# Nanobody substitutions against a NUDIX domain-containing protein

Target, a NUDIX domain-containing protein from Halocatena marina: MGKNACPTCTVHIFHVPCPCAGVAVRKEATVLLIQRASPPYQGTWALPGGVIEYGESPDEAATRELREESNLTVSPTDLTLTSTRGWNDEVDDPYDVSTVRVCFGVSRVQTTGEPKAGADVQAVRFWSPKKSKRSYNRVS

Starting nanobody (both chains are numbered sequentially): EVQLVESGGGVVQPGGSLRLSCVASRITIEDLMLAWYRQTPGNQRDWLATIDSDGSTEYADSVKGRFTVSRDNAKNTVYLQMNSLRPEDTALYYCRDDDDGYWGQGTLVTVSS

Predicted starting complex, target first:
């Protein structure tokens, strides 16, 4: 519980997880992944996604990140919520980050554009993860 | 609890070979995307290789041609064959379930004369 009060200003300081959103773009039995170009988790294949910025809803963040990382555009209203996850135990994670992750799904045919690696992404590729119902863990 | 347990690390001379194993328990790897990483002191973990459920692979440029990732679903095990080892390959090697975010505890590889 966030009961750490500043001794000089009496403001409560809260330790909160980082809010993140991502989207699985599906093409038949495959899903689009991006390869991270930067730390943390450089080189890891993950869903397009990242931090939900101030004033964004999760679906808006997911579509923004999809466009930025993969060049694909989709309306937030076309996304389907697939899962939400929280990670409060990051001891085994080398970056020790606590996150709340909201994951969406959409079909490739509902998107526009050609997949292309964006800034902070070194490659994009459709992969065949057979258990595509699970959300992928992502730093951002 | 899901566990990934790496083994096969050790001390080897430059030019030598090692095969690392990652045995999963309480999770079946058949449907998973699995990857190998390594870490040197003071640095973040570096991605090395990925193997998808259909056997498709990808490698970091630094290990391409020297390392081979493979899977044996019947043994619930992923392997990393490391050939032509160099002193800069000295690191703690981890396997990771990239679908679920589970890490192994790591196995140490030391390449020295």
């Amino acid at each position: 519980m966030g009961k750490n009060a500043c001794p000089t200003c009496t403001v409560h300081i809260f330790h909160v997880p980082c809010p993140c959103a991502g989207v699985a773009v599906r093409k038949e039995a495959t899903v689009l992944l991006i390869q991270r170009a930067s730390p943390p988790y450089q080189g890891t294949w993950a869903l397009p996604g990242g931090v939900i910025e101030y004033g964004e809803s999760p679906d808006e963040a997911a579509t923004r990140e999809l466009r930025e990382e993969s060049n694909l555009t989709v309306s937030p209203t076309d996304l389907t919520l697939t899962s939400t996850r929280g990670w409060n135990d990051e001891v085994d994670d080398p970056y020790d980050v606590s996150t709340v992750r909201v994951c969406f799904g959409v079909s490739r045919v509902q998107t526009t554009g050609e997949p292309k690696a964006g800034a902070d992404v070194q490659a994009v590729r459709f992969w065949s993860p057979k258990k595509s119902k699970r959300s992928y863990n992502r730093v951002s | 609890e899901v566990q990934l347990v790496e083994s096969g690390g050790g001390v080897v001379q430059p030019g030598g070979s090692l095969r690392l194993s990652c045995v999963a328990s309480r999770i079946t790897i058949e449907d998973l995307m699995l990857a190998w990483y390594r870490q040197t002191p003071g640095n973040q973990r570096d991605w090395l290789a990925t193997i998808d459920s259909d056997g498709s692979t990808e490698y970091a440029d630094s290990v391409k041609g020297r390392f081979t990732v493979s899977r044996d679903n019947a043994k619930n095990t992923v392997y990393l064959q490391m050939n032509s080892l160099r002193p800069e390959d000295t690191a703690l090697y981890y396997c990771r379930d990239d679908d679920d975010g589970y890490w192994g505890q790591g196995t140490l590889v030391t390449v020295s004369s």

Every structure and outcome here comes from computation, not from an assay.

## Design 1

The nanobody's T50, in CDR2, rests on target W45 and W127. Is T50→R deleterious to binding?

Prediction: Yes, severely. No reliable complex emerges, probably because a long, charged side chain fits poorly against two tryptophans.

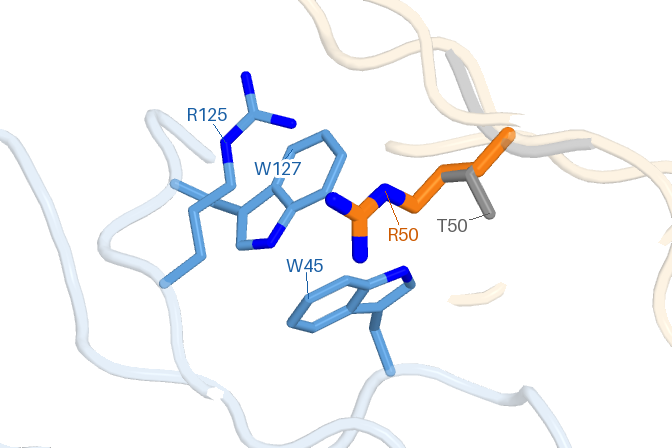
T50→R overlaid on the parent's pose near W45, R125 and W127, with the old side chain gray, the new orange and target residues blue. Here and below, any dashes link polar atoms that lie close in one sampled model; the text counts only contacts that most of the models share.

## Design 2

D52, in CDR2, packs on target W127 and S128 and hydrogen-bonds to the S128 backbone. After D52→Y, does the nanobody bind more or less avidly?

Prediction: Far less avidly, it seems. The binding pose becomes uncertain; the ring may be too large for this polar spot.

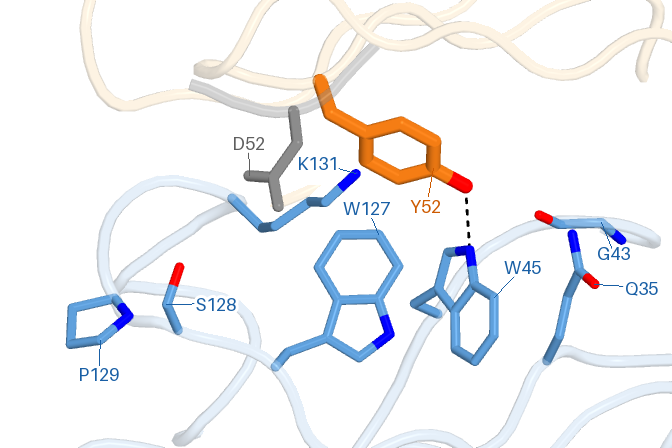
D52→Y near target W127 and S128.

## Design 3

In CDR2, D52 contacts target W127 and S128, D54 grazes S128, and E58 pairs with R125 and packs on W127. True or false: D52→N, D54→S and E58→A together would boost affinity.

Prediction: True, expected affinity rises, and this design becomes the parent. The pose shifts: N52 and S54 hydrogen-bond to target S128, while N52 and A58 pack on W127. Shedding three negative charges may help, but no substitution can be credited alone.

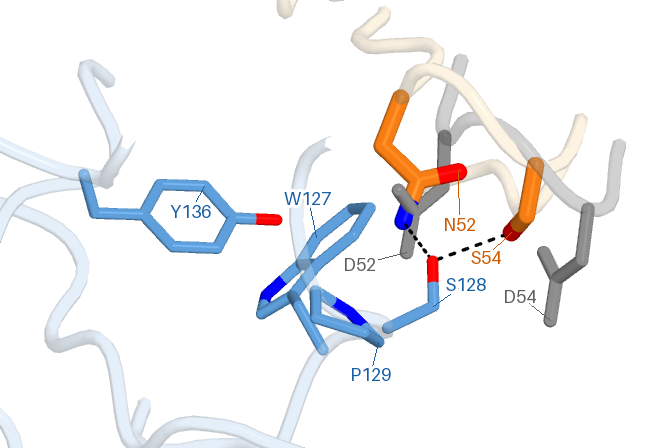
D52→N and D54→S near target W127 and S128.

## Design 4

S56, in CDR2, packs on target W127. What's the binding verdict on S56→D?

Prediction: Favorable, with much stronger modelled binding, making this the new parent. D56 keeps that packing, forms a salt bridge with target R125 and hydrogen-bonds to the side chain and backbone of S128. A short carboxylate seems well placed to reach both partners.

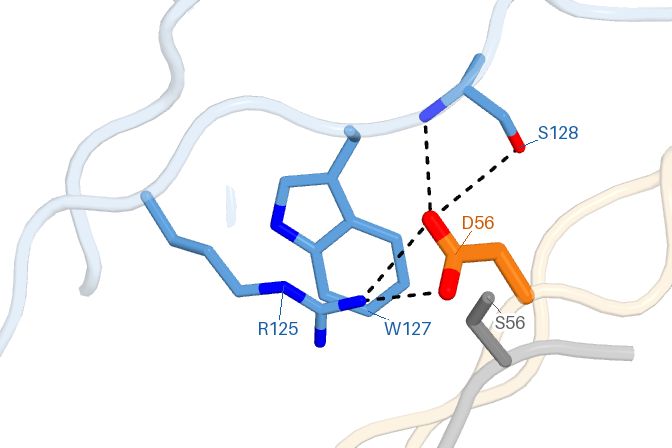
S56→D near target R125, W127 and S128.

## Design 5

D31 (CDR1) contacts target S132 and R134, the backbone of T57 (CDR2) bonds to R125, and D99 (CDR3) pairs with K130. Is combining D31→M, T57→W and D99→Y deleterious?

Prediction: Yes, highly. The pose shifts, M31 packs on target K131 and K133, and W57 and Y99 make only glancing contact. Removing two acids from a basic loop may contribute.

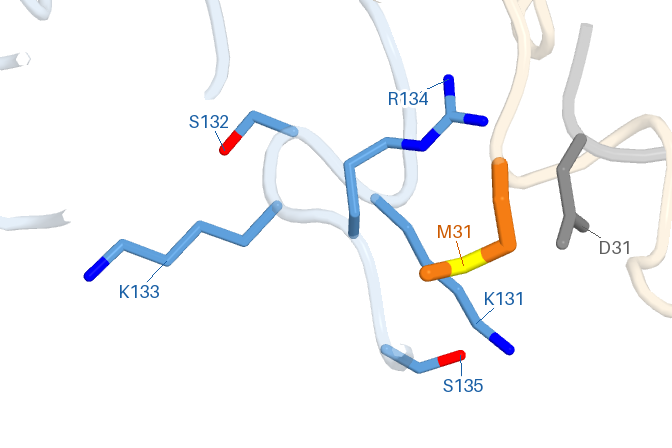
D31→M near target K131, S132 and K133.

## Design 6

L32 (CDR1) packs on target R134, D56 engages R125, W127 and S128, and Y102 (CDR3) brushes V91. After L32→Y, D56→H and Y102→Q, is binding more or less avid?

Prediction: Much less avid, it seems. Y32 and Q102 pack on the same partners, but H56 loses the salt bridge and the hydrogen bond to the target S128 side chain. Position 56 is the likeliest cause, though it is not isolated.

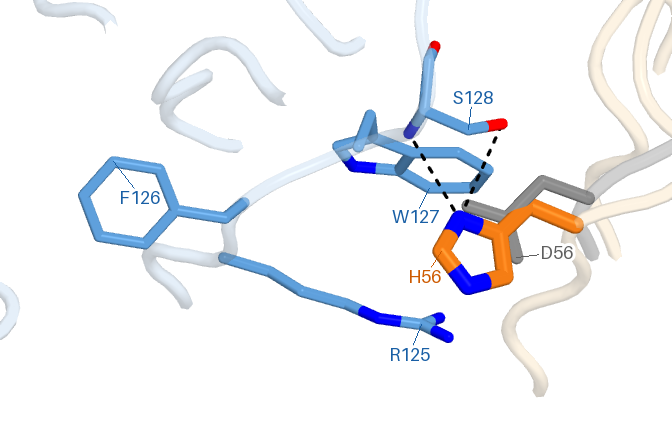
D56→H near target R125, W127 and S128.

## Design 7

In CDR2, T50 and A58 lie against target W45 and W127, and S53 bonds to the K131 backbone. True or false: T50→D, S53→Q and A58→G together would boost affinity.

Prediction: False; computed affinity plunges, and no dependable pose remains. Charge at 50 may again be unwelcome, although the other substitutions could share the blame.

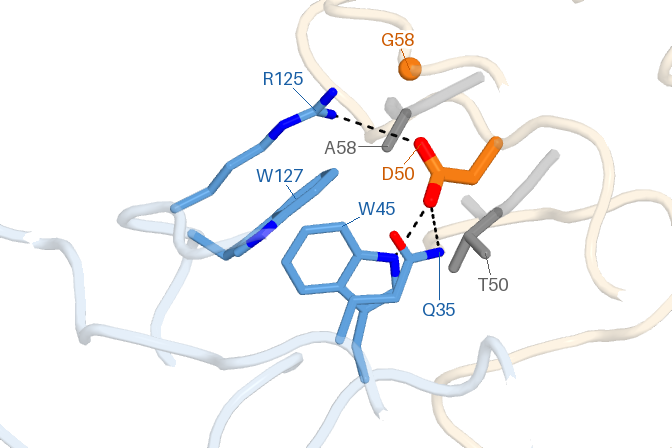
T50→D and A58→G near target W45 and W127.

## Design 8

D31 hydrogen-bonds to target S132, S54 bonds to the P129 and K131 backbones, and R96 (CDR3) skims Y41 and T44. What's the verdict on D31→Y, S54→W and R96→S together?

Prediction: Unfavorable, with weaker expected binding. Both rings pack on target K131, but hydrogen bonds to S132 and K131 vanish, and S96 has no lasting contact. Packing may be a poor trade for polar bonds here.

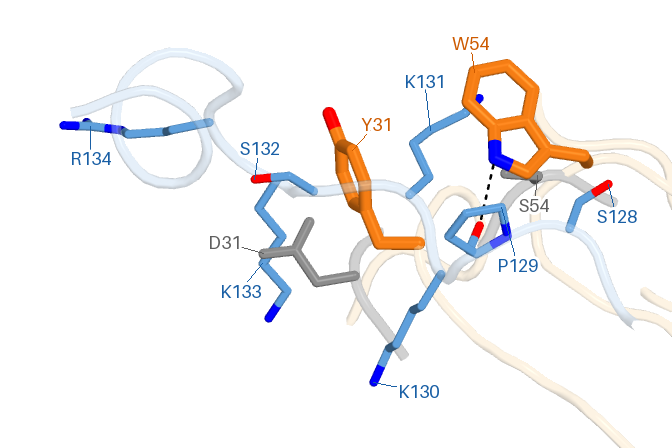
D31→Y and S54→W along target S128 to R134.

## Design 9

D98, in CDR3, packs on target T44. Is D98→N deleterious?

Prediction: No, it is advantageous, and this design becomes the parent. N98 hydrogen-bonds to the target W45 backbone, and framework Y37 and R45 gain bonds to target Q42. Unlike aspartate, asparagine can donate a side-chain hydrogen bond, which may explain the gain.

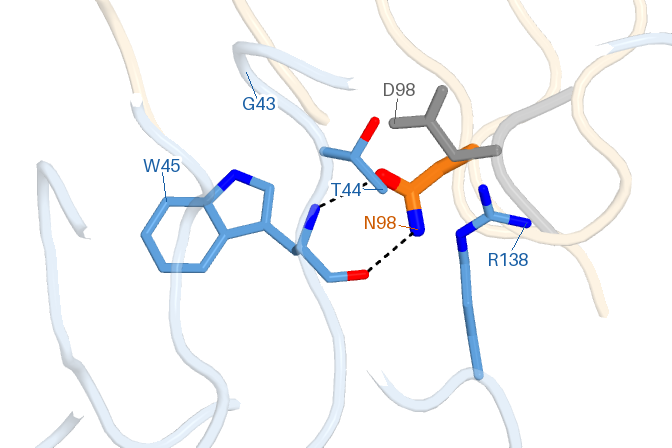
D98→N near target T44 and W45.

## Design 10

Y102 packs on target V91. After Y102→F, is binding more or less avid?

Prediction: Apparently neither, so the parent stays. F102 keeps the contact, suggesting the hydroxyl adds little.

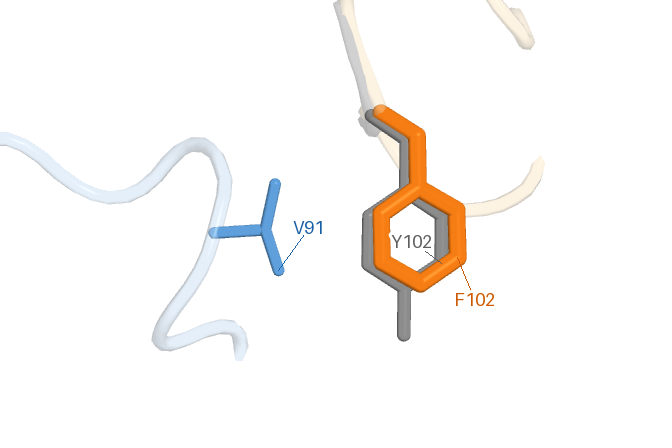
Y102→F beside target V91.

## Design 11

E30, in CDR1, has no consistent target contact. True or false: E30→L would boost affinity.

Prediction: False; modelled affinity stays level. L30 also finds no partner, which probably explains the indifference.

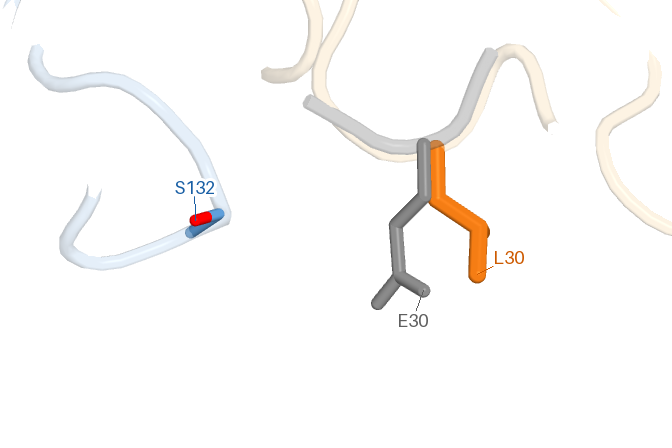
E30→L near target S132.

## Design 12

The parent's Y102 lies against target V91. What's the verdict on Y102→L?

Prediction: Indifferent, with no real change in computed binding. L102 loses the contact, so this packing appears dispensable.

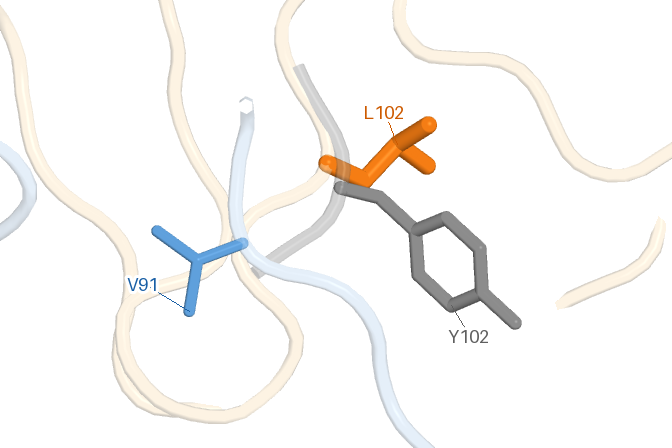
Y102→L near target V91.

## Design 13

N98 hydrogen-bonds to the target W45 backbone. Is N98→Y deleterious?

Prediction: Yes, strongly. Y98 packs on target T44 and W45 and bonds to G43 and R138, but the W45 hydrogen bond goes. The ring may disturb a fit that suits a small amide, despite the added contacts.

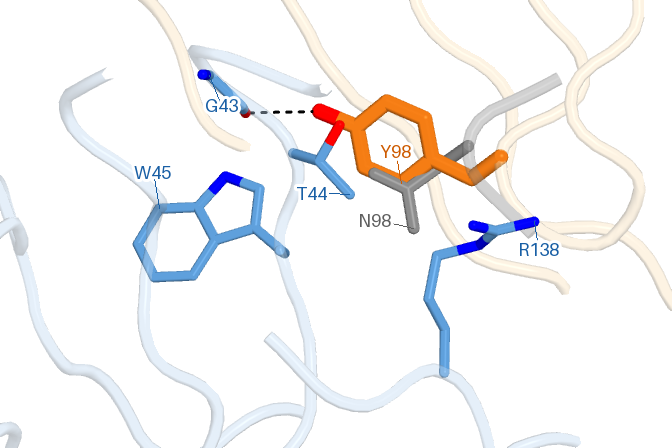
N98→Y near target G43, T44, W45 and R138.

## Design 14

R96 hydrogen-bonds to target T44 and pairs with D92, but sits near the like-charged R138. After R96→Y, is binding more or less avid?

Prediction: Apparently neither. Y96 packs on target T44 and hydrogen-bonds to R138, so relief from repulsion may offset the lost salt bridge. Nanobody D56 also loses its pairing with target R125, without an overall penalty.

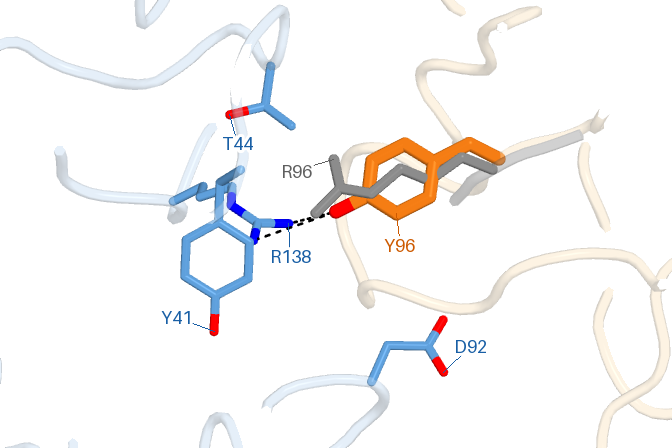
R96→Y near target T44, D92 and R138.

## Design 15

D99 pairs with target K130, and its backbone bonds to R138. True or false: D99→E would boost affinity.

Prediction: False; expected affinity holds steady. E99 keeps both interactions, perhaps because the flexible lysine accommodates either acid.

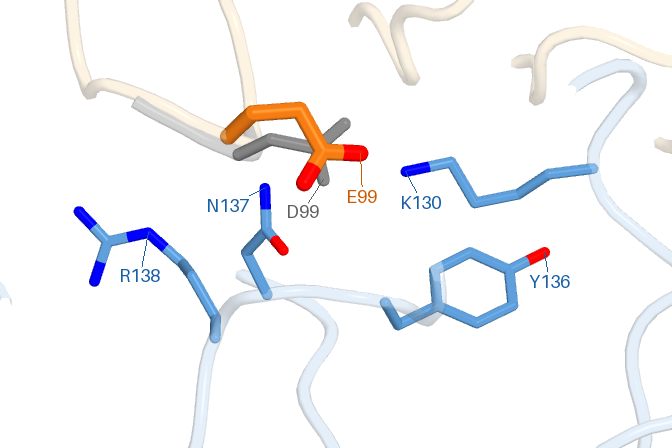
D99→E near target K130 and R138.

## Design 16

The parent's N98 bonds to the backbone of target W45. What's the verdict on N98→K?

Prediction: Unfavorable, with far weaker modelled binding and no trustworthy pose. Lysine may be too long for this site, and target R138 could repel it.

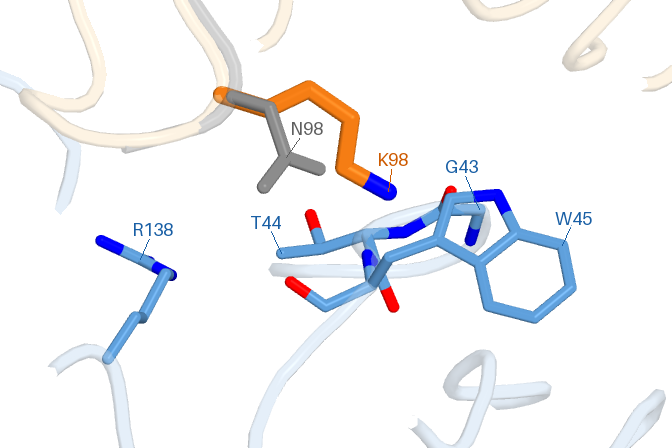
N98→K overlaid on the parent's pose near target W45 and R138.

## Design 17

T57 hydrogen-bonds through its backbone to target R125. Is T57→F deleterious?

Prediction: No, it is neutral. F57 keeps the bond, which presumably depends little on the side chain.

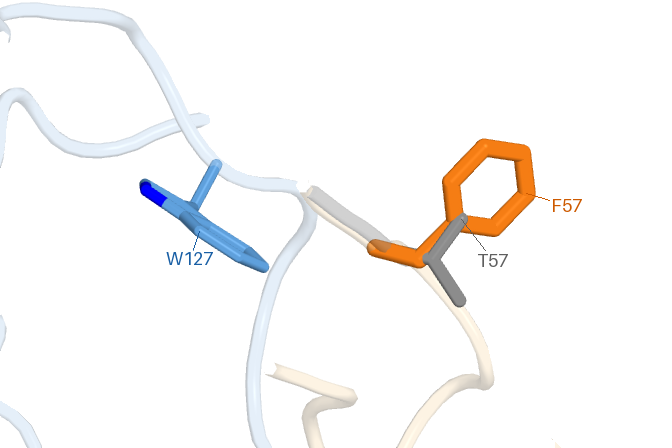
T57→F near target W127.

## Design 18

L34, in CDR1, makes no sustained target contact. After L34→M, is binding more or less avid?

Prediction: Apparently neither. M34 also stays off the interface, the likely reason this conservative swap matters little.

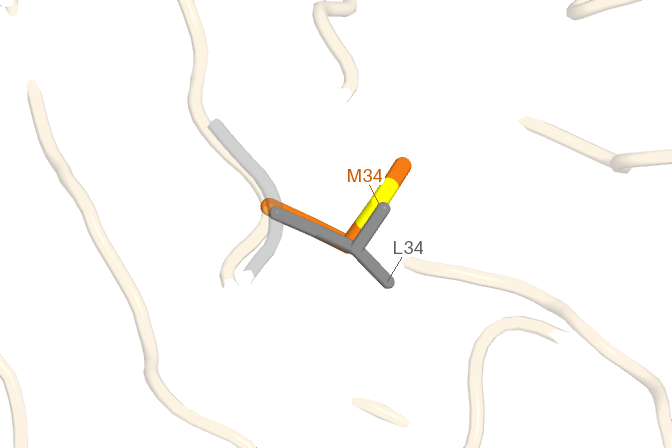
L34→M, with no target residue close enough to show.

## The best design

Design 9 is best overall, carrying D52→N, D54→S, S56→D, E58→A and D98→N. It has a confidently modelled interface and is predicted to bind far better than the starting nanobody.

Its sequence: EVQLVESGGGVVQPGGSLRLSCVASRITIEDLMLAWYRQTPGNQRDWLATINSSGDTAYADSVKGRFTVSRDNAKNTVYLQMNSLRPEDTALYYCRDNDDGYWGQGTLVTVSS

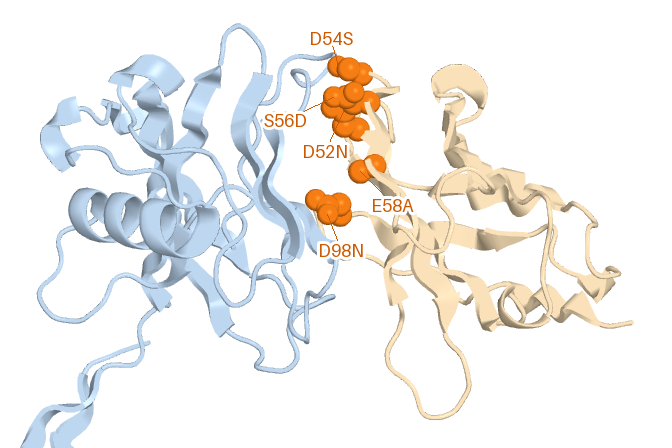
The final complex, with the target pale blue, the nanobody pale orange and changed side chains as orange spheres.

## What this target wants

The predictions favor compact, uncharged side chains against the target's tryptophans: nanobody M33 and T50 pack on W45 and W127, and A58 on W127. Framework Y37 and W47 contact the target around G43.

Along target R125 to S132, they favor short polar residues in the nanobody: N52, S53, S54 and especially D56. Acids at 31 and 99 face the basic loop, with aspartate or glutamate serving at 99. At 98, asparagine does best of the residues tried, reaching the target W45 backbone.

Nanobody positions 30, 34, 57, 96 and 102 tolerate the single substitutions tried, without predicted gain. The predictions argue against arginine at 50, tyrosine at 52, and tyrosine or lysine at 98. Less certainly, since these changes come only in combinations, they also disfavor aspartate at 50, a ring at 54 and removing the acid at 31 or 99.